# Designing an antibody Fv against a Clostridioides phage protein

The target was a phage protein from Clostridioides.

Target sequence: MNKIQKDKVDKYKNILKRLDNAEAYYNQLDDSKFKDIEKSSAYITLCNLIKEAGELYIELKEENIMVSRWN

Starting heavy and light chains, each numbered sequentially: VH: QVQLQESGPGLVKPSETLSLTCTVSGGSIREVRVYWTWIRQSPGKGLEWIGHITGLGSTYYNPSLKSRLTISIDTSKTQFSLKLSSVTAADTAIYYCVRDDLKDNKYIWGQGTMVTVSS VL: DIQMTQSPSSLSASVGDRVTITCQASQDNRLEFNWYQQKPGKAPKLLIYDASKLQTGVPSRFSGSGSGTDFTFTISSLQPEDIATYFCQHTSLDETAFGGGTKVEIK

Predicted structure:
């Protein structure tokens, strides 16, 4: 695995960690204490992270580098 | 606990559209790291992944079925569905809806529903 | 697309025998490889996930091993209730593939 591929793997793992944090934040938002916009924005952030992780996963898979989808 | 139940006609005529609905109970269909999945099983092809949809409506389809396949989600009814057009006898199978949890690599399976394609 | 080749397609063994089933993936498959048990009229039941991890509530006589392209499922001492068909599975973000299955019977 070359340096560019190693950097992609590291980026993928970082996105998964950010996704864990963003999901924990989203799940703790109380609708009675927060505006609908704040909860909708947290949800959009989650979906963007999932999309970015999925795109990297596919790039790595096509380079024959397998990473866990829930690591 | 999350439970899944398939529903739809058990008999479909050749060339028509197979339509199934999966009703999800005991949990949210908008979970962000879940694939709402269709899998079928037949004596000829065994277990075959059909495709899946996310809570946001993003879809991934088996290439062999893609041209005939639509998977959709209705978050207000807590349901996701399958439409397969132009069916033939080769589409006769038990159809399962499945919750694929991307965090723990665990599947929750519905009971399955038999669909027969016959005149 | 990943192709899964599972062997054998069927086997017959005695109670207490060691049973081994293999799957070969057409591409390197290191992390997302599962084994299922299916009894007639029932949905598949997950036994082993991530190649070697035992699902909660599954007896310890079931085990899995392997990495890359070659994966093995073992029943250390076959029991009468283990009569079933067993499947391997690879799953990823954009596809899932199953082995053809192995029907296990008691002699």
């Amino acid at each position: 695995m070359n340096k560019i591929q190693k950097d992609k793997v590291d980026k993928y793992k970082n996105i998964l960690k950010r996704l864990d944090n963003a999901e924990a934040y989203y799940n703790q938002l109380d609708d009675s204490k927060f505006k609908d916009i704040e909860k909708s924005s947290a949800y959009i952030t989650l979906c963007n992270l999932i999309k970015e992780a999925g795109e990297l996963y596919i790039e790595l898979k096509e380079e024959n580098i397998m990473v866990s989808r829930w690591n | 606990q999350v439970q899944l139940q398939e529903s739809g006609p058990g008999l479909v005529k050749p060339s028509e559209t197979l339509s199934l609905t999966c009703t999800v109970s005991g949990g949210s269909i908008r979970e962000v790291r879940v694939y709402w999945t269709w899998i079928r099983q037949s004596p000829g092809k065994g277990l075959e992944w059909i495709g899946h949809i996310t809570g946001l409506g993003s879809t991934y389809y088996n290439p062999s079925l893609k041209s005939r396949l639509t998977i959709s989600i209705d978050t207000s009814k807590t349901q996701f569905s399958l439409k397969l057009s132009s069916v033939t006898a080769a589409d006769t199978a038990i159809y399962y809806c499945v919750r694929d949890d991307l965090k723990d690599n665990k599947y929750i399976w519905g009971q399955g529903t038999m669909v027969t394609v016959s005149s | 697309d990943i192709q899964m080749t599972q062997s054998p397609s069927s086997l017959s063994a005695s109670v207490g025998d060691r049973v081994t089933i293999t799957c070969q993936a057409s591409q390197d498959n290191r992390l997302e490889f599962n084994w299922y048990q299916q009894k007639p009229g029932k949905a598949p039941k997950l036994l082993i996930y991530d190649a070697s991890k035992l699902q909660t509530g599954v007896p310890s006589r079931f085990s899995g091993s392997g990495s890359g392209t070659d994966f093995t499922f073992t029943i250390s001492s076959l029991q009468p209730e283990d009569i079933a068909t067993y499947f391997c599975q690879h799953t990823s973000l954009d596809e899932t593939a199953f082995g053809g299955g192995t029907k296990v019977e008691i002699k």

All structures and binding changes described here were computed predictions, not laboratory measurements.

## Heavy CDR2 and the light-chain loops

Round 1 introduced heavy Thr54Asn, and the modelled interaction became much stronger. Threonine had made no consistent target contact, and asparagine only grazed target Ile50. Elsewhere, heavy Arg33 and Tyr35 gained packing against target Trp70, while heavy Lys103 lost its salt bridge to target Glu23. The benefit may therefore have been indirect, through a shift in neighboring loops. This variant became the parent sequence.

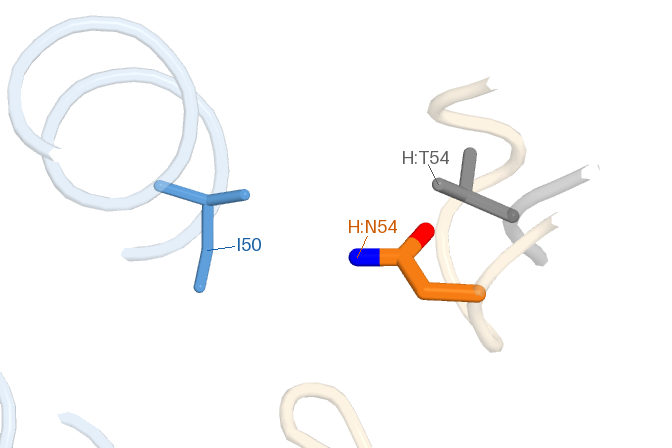
Heavy Thr54Asn near target Ile50, with the old side chain in gray, the new in orange and target residues in blue. These views use one predicted model apiece and draw its polar contacts as dashes; the text counts only contacts that most of the models share.

Round 2 combined light Asn29Ile and Asp94Ile, which the calculation disfavored. Position 29 remained marginal to the interface. Isoleucine at 94 still rested against target Ile58 but could not replace aspartate's salt bridge to target Lys61, a plausible cost. The parent sequence was kept.

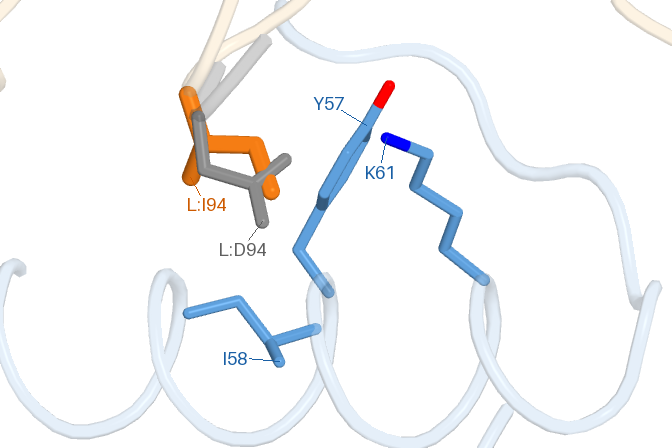
Light Asp94Ile with target Tyr57, Ile58 and Lys61.

In round 3, light Glu32Trp and Leu93Thr were predicted to weaken binding greatly. Glu32 had formed a salt bridge with target Arg69, and Leu93 had lain against target Tyr57 and Trp70. The variant could not be placed reliably, so its contacts were unknown. Losing either the charge or the hydrophobic surface could have mattered, and both mutations were discarded.

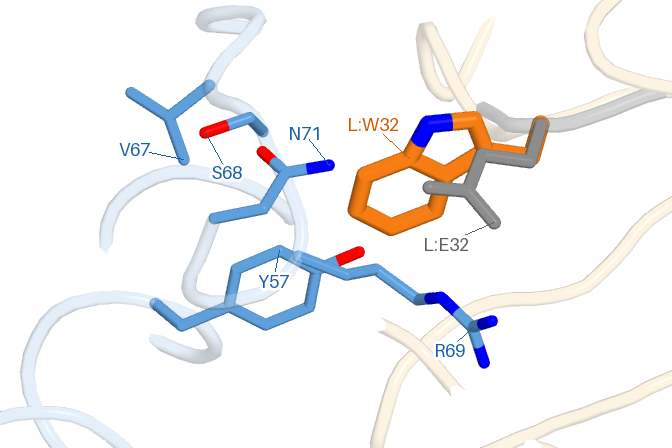
Light Glu32Trp, laid onto the parent's pose, with target Tyr57, Val67, Ser68, Arg69 and Asn71.

## The target's helical face and its margins

Heavy Val32Lys and light Glu95Ile, tested in round 4, made the modelled interaction much weaker. Valine had touched target Glu23 and Ile50, whereas lysine lay among target Tyr43, Leu46 and Ile50, a hydrophobic setting poorly suited to a charge. Isoleucine at 95 also gave up a salt bridge to target Lys61. The two effects could not be separated, and neither mutation was retained.

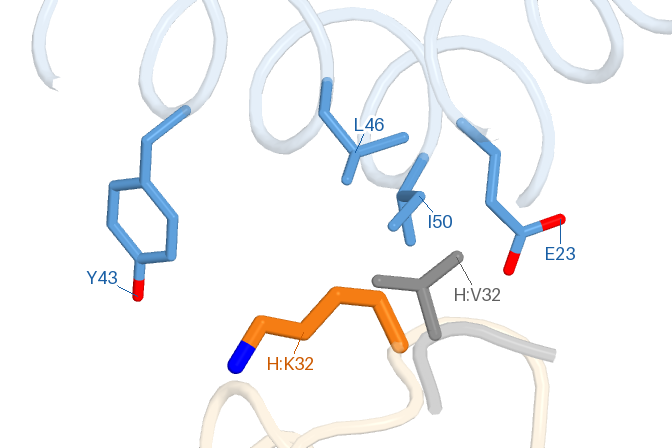
Heavy Val32Lys with target Glu23, Tyr43, Leu46 and Ile50.

Round 5 tested light Arg30Gly alone, and the calculation strongly disfavored it. Arginine had packed against target Met66, while glycine made no lasting contact. Heavy Tyr60 also lost touch with target Ile58. Reduced packing or a more flexible loop might have contributed in this sequence context. The parent sequence stood.

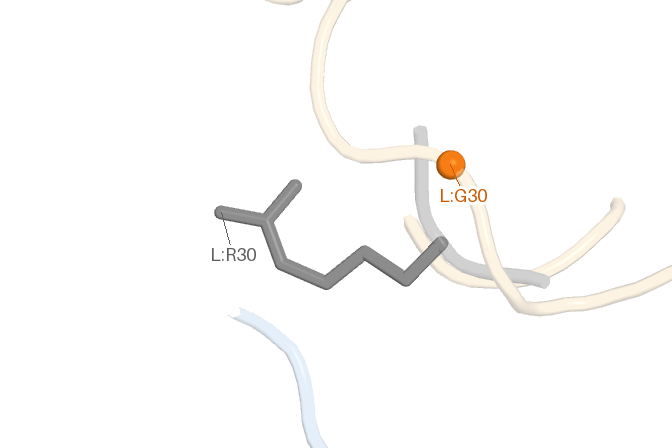
Light Arg30Gly, with the old binder laid onto the new pose and no target residue near enough to draw.

With light Asn29Asp in round 6, the binder was predicted to bind more weakly. Asparagine had brushed target Lys61 and Asn64; aspartate only brushed that lysine and formed no salt bridge. Heavy Tyr35 lost contact with target Trp70, but the local contacts offered little explanation. The mutation was dropped.

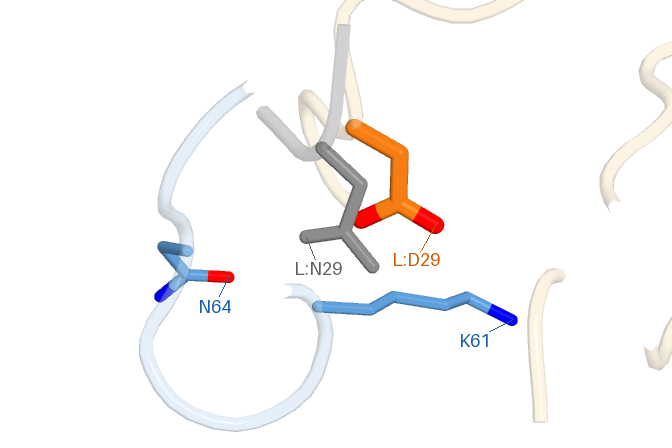
Light Asn29Asp with target Lys61 and Asn64.

Round 7 paired light Arg30Gly with light Asp94Phe, and predicted binding fell sharply. Glycine barely reached target Met66. Phenylalanine covered target Gly54 and Ile58, but the salt bridges from both light Asp94 and Glu95 to target Lys61 disappeared. Because Arg30Gly had been costly by itself, phenylalanine's share was uncertain. The pair was set aside.

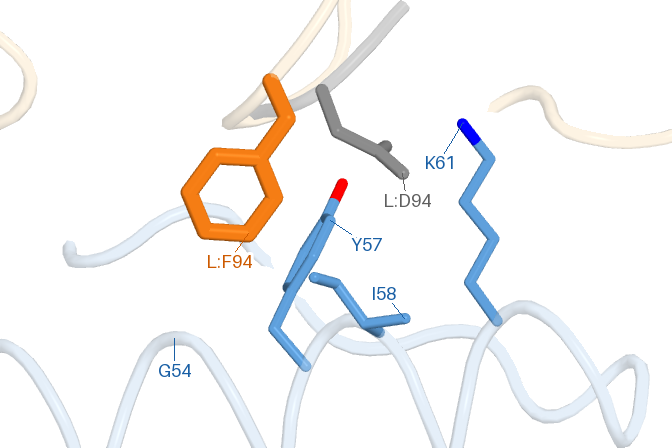
Light Asp94Phe with target Gly54, Tyr57, Ile58 and Lys61.

In round 8, heavy Arg33Val weakened the modelled interaction. Arginine had formed salt bridges with target Asp20 and Glu23, hydrogen-bonded to the backbone of target Trp70, and packed against that residue and target Leu19. Valine kept only the Trp70 packing, suggesting that the site valued reach and polar groups. Heavy Lys103 regained its bridge to target Glu23, apparently without making up the loss. Arginine stayed.

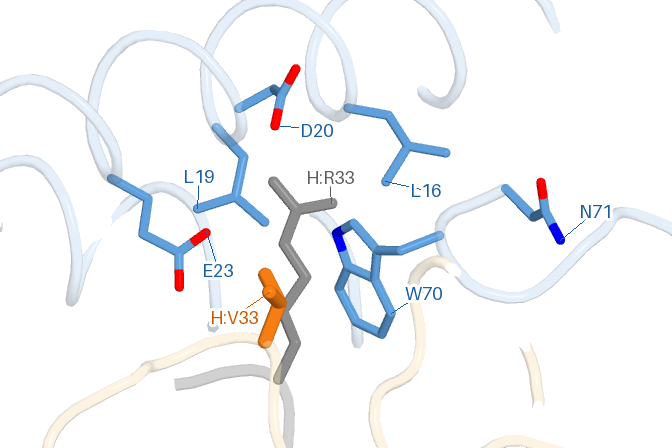
Heavy Arg33Val with target Leu16, Leu19, Asp20, Glu23, Trp70 and Asn71.

## Around target Lys61, Met66 and Arg69

The calculation disfavored round 9's light Thr91Ala and Leu93Val. Alanine, like threonine, only skimmed the target. Valine preserved leucine's contacts with target Tyr57 and Trp70 and added one with target Arg69. The contacts did not explain the decline, although the smaller side chains may have fitted less snugly. Neither was adopted.

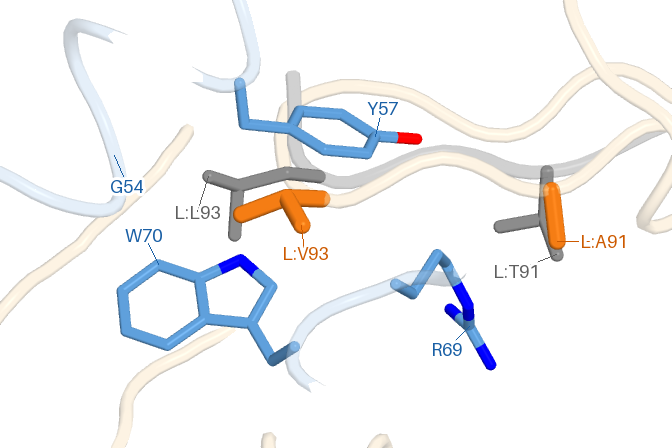
Light Thr91Ala and Leu93Val with target Gly54, Tyr57, Arg69 and Trp70.

Round 10 combined light Asn29Ile and Arg30Gly, leaving predicted binding essentially unchanged. Glycine again lost the contact with target Met66, but Ile29 now grazed that methionine and light His90 packed against it. Set beside round 5, this suggested that Ile29 compensated for the glycine, perhaps by rearranging the loop. The parent sequence was nevertheless kept.

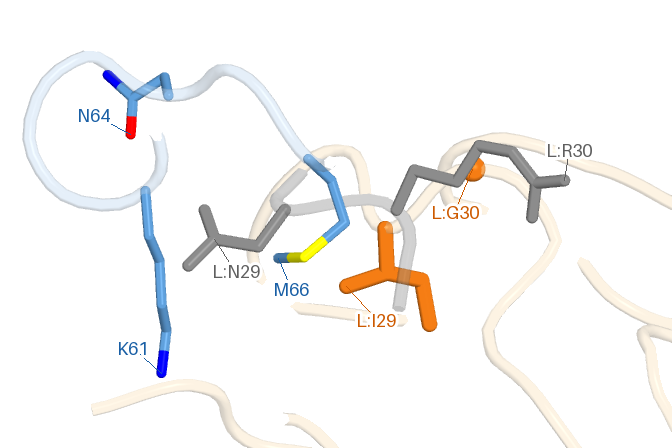
Light Asn29Ile and Arg30Gly with target Lys61, Asn64 and Met66.

Light Asp94Arg, in round 11, was predicted to bind far more weakly. Aspartate had touched target Ile58 and paired with target Lys61. No dependable pose emerged for arginine, but placing a positive charge beside the lysine probably turned attraction into repulsion. Together with rounds 2 and 7, this argued for keeping Asp94, and it remained.

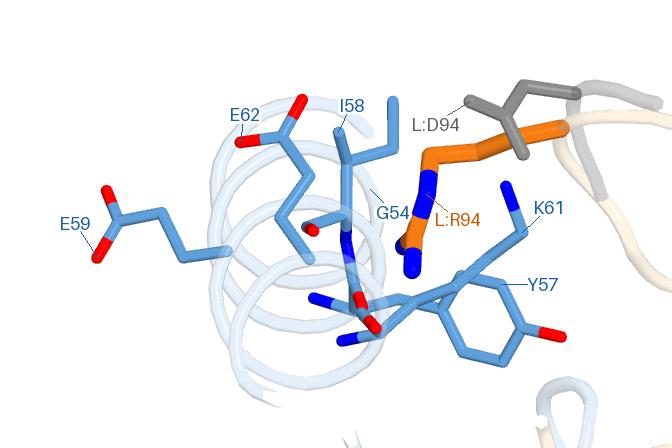
Light Asp94Arg, laid onto the parent's pose, with target Gly54, Tyr57, Ile58, Glu59, Lys61 and Glu62.

## Heavy CDR1 and its partner loops

Round 12 brought heavy Arg30Trp and light Glu95Lys, and the modelled interaction grew much weaker. Arginine had lain against target Phe34, whereas tryptophan contacted target Tyr26 and Asn27. Lysine at 95 lost the salt bridge to target Lys61 and found no stable partner. Charge reversal was a likely contributor, though it was not tested alone. The variant was abandoned.

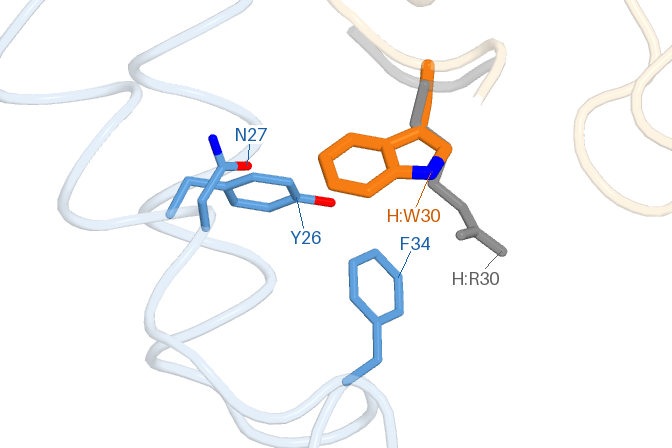
Heavy Arg30Trp with target Tyr26, Asn27 and Phe34.

Heavy Arg33Ser was strongly disfavored by the calculation in round 13. The variant had no reliable placement on the target. Serine, although polar, was presumably too short to take over arginine's contacts with target Asp20, Glu23 and Trp70, and it offered less packing surface than valine. The parent sequence was unchanged.

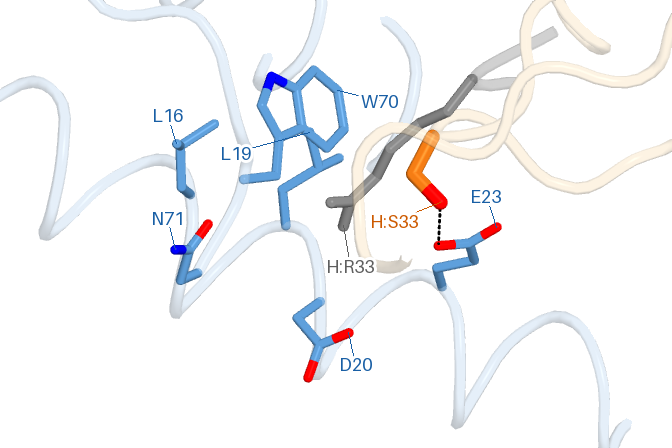
Heavy Arg33Ser with target Leu16, Leu19, Asp20, Glu23, Trp70 and Asn71.

In round 14, heavy Arg30Ile and Tyr107Leu greatly reduced predicted binding. Position 30 exchanged packing on target Phe34 for a glancing contact with target Asn27. Leucine in heavy CDR3, lacking tyrosine's hydroxyl, lost a hydrogen bond to target Arg69. Either loss could have been responsible, and neither mutation was carried forward.

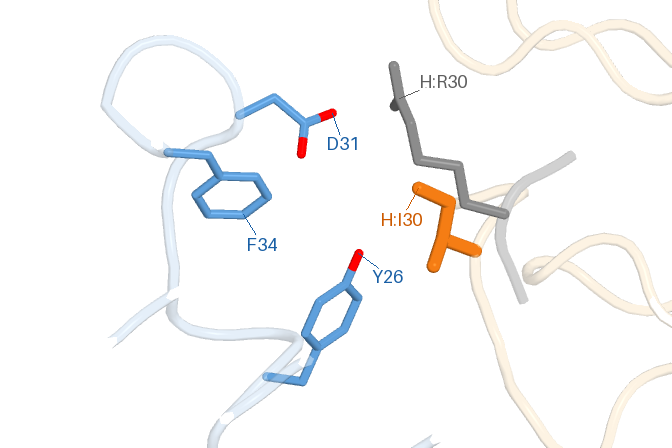
Heavy Arg30Ile with target Tyr26, Asp31 and Phe34.

Round 15 introduced heavy Ser58Asn and light Ser92Met, and the variant was predicted to bind much more tightly. Asn58 reached target Ile50, where serine had made no regular contact. Met92 kept serine's contacts with target Tyr57 and Lys61 and extended to target Met66, a natural partner for a flexible, nonpolar side chain. Added packing plausibly explained the gain, although neither mutation could be credited alone. Both entered the parent sequence.

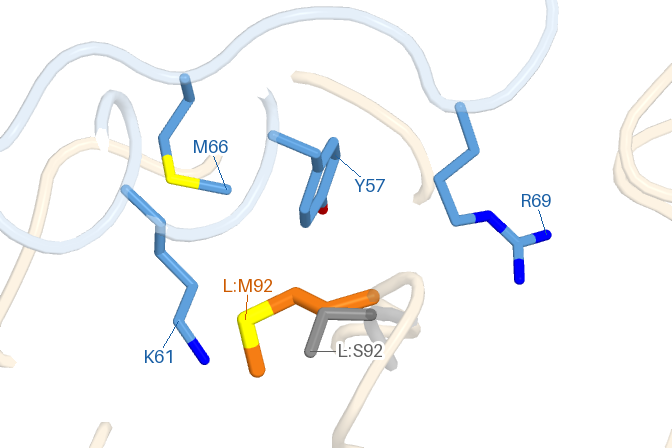
Light Ser92Met with target Tyr57, Lys61, Met66 and Arg69.

Heavy Arg33Gln and Leu56Ser followed in round 16, and the modelled interaction became stronger. In this parent, Arg33 had contacted target Leu16, Asp20 and the Trp70 backbone. Glutamine instead hydrogen-bonded to target Glu23 and packed against target Trp70, suggesting that a long polar side chain could serve without a charge. Position 56 traded target Tyr43, Leu46 and Ile50 for Cys47. Heavy Val32 gained contacts with target Tyr43 and Cys47, perhaps using the vacated room, while heavy Asn58 left target Ile50. The mutations were kept together, their separate contributions unknown.

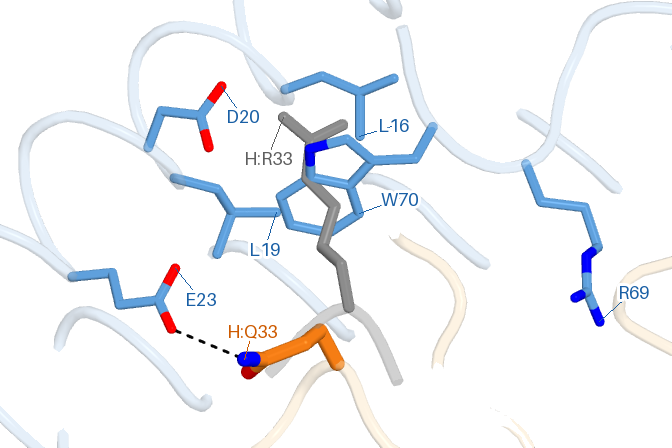
Heavy Arg33Gln with target Leu16, Leu19, Asp20, Glu23, Arg69 and Trp70.

## What the target wants from a binder

The best design carried heavy Arg33Gln, Thr54Asn, Leu56Ser and Ser58Asn, plus light Ser92Met. Its interface was modelled with confidence, and it was predicted to bind far more tightly than the starting Fv.

Final sequences: VH: QVQLQESGPGLVKPSETLSLTCTVSGGSIREVQVYWTWIRQSPGKGLEWIGHINGSGNTYYNPSLKSRLTISIDTSKTQFSLKLSSVTAADTAIYYCVRDDLKDNKYIWGQGTMVTVSS VL: DIQMTQSPSSLSASVGDRVTITCQASQDNRLEFNWYQQKPGKAPKLLIYDASKLQTGVPSRFSGSGSGTDFTFTISSLQPEDIATYFCQHTMLDETAFGGGTKVEIK

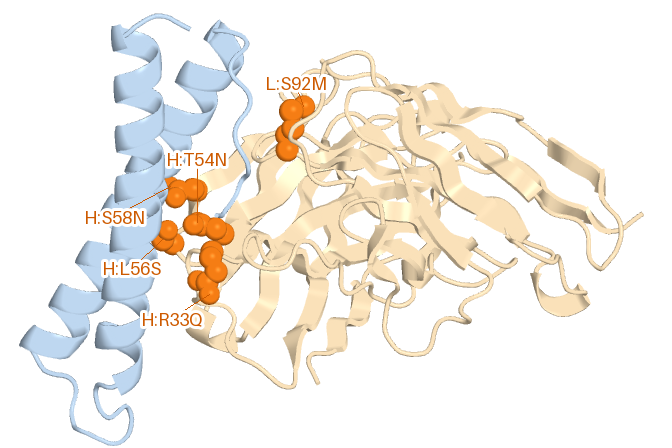
The final complex, with the target in pale blue, the binder in pale orange and side chains differing from the start as orange spheres.

The predictions favored acidic partners for the target's basic residues: light Asp94 and Glu95 at Lys61, and heavy Asp100 and light Glu32 at Arg69. Across the interface, target Asp20 and Glu23 were met by heavy Lys103, with a long polar residue at heavy 33 also reaching Glu23.

Nonpolar packing complemented these charges. Heavy Val32 sat against target Tyr43, Leu46, Cys47 and Ile50, heavy Leu102 against target Trp70, light Leu93 against target Tyr57, and light Met92 and Arg30 against target Met66. In heavy CDR2, the calculation favored Asn54, with Asn58 and Ser56 supported only in combination with other mutations.

The clearest choices to avoid, according to the predictions, were a positive charge at light 94, a short side chain at heavy 33, aspartate at light 29, and glycine at light 30 without a compensating neighbor. Paired mutations also cautioned, less conclusively, against burying a charge at heavy 32, replacing heavy Arg30, or removing any of the light-chain acids facing target Lys61 and Arg69.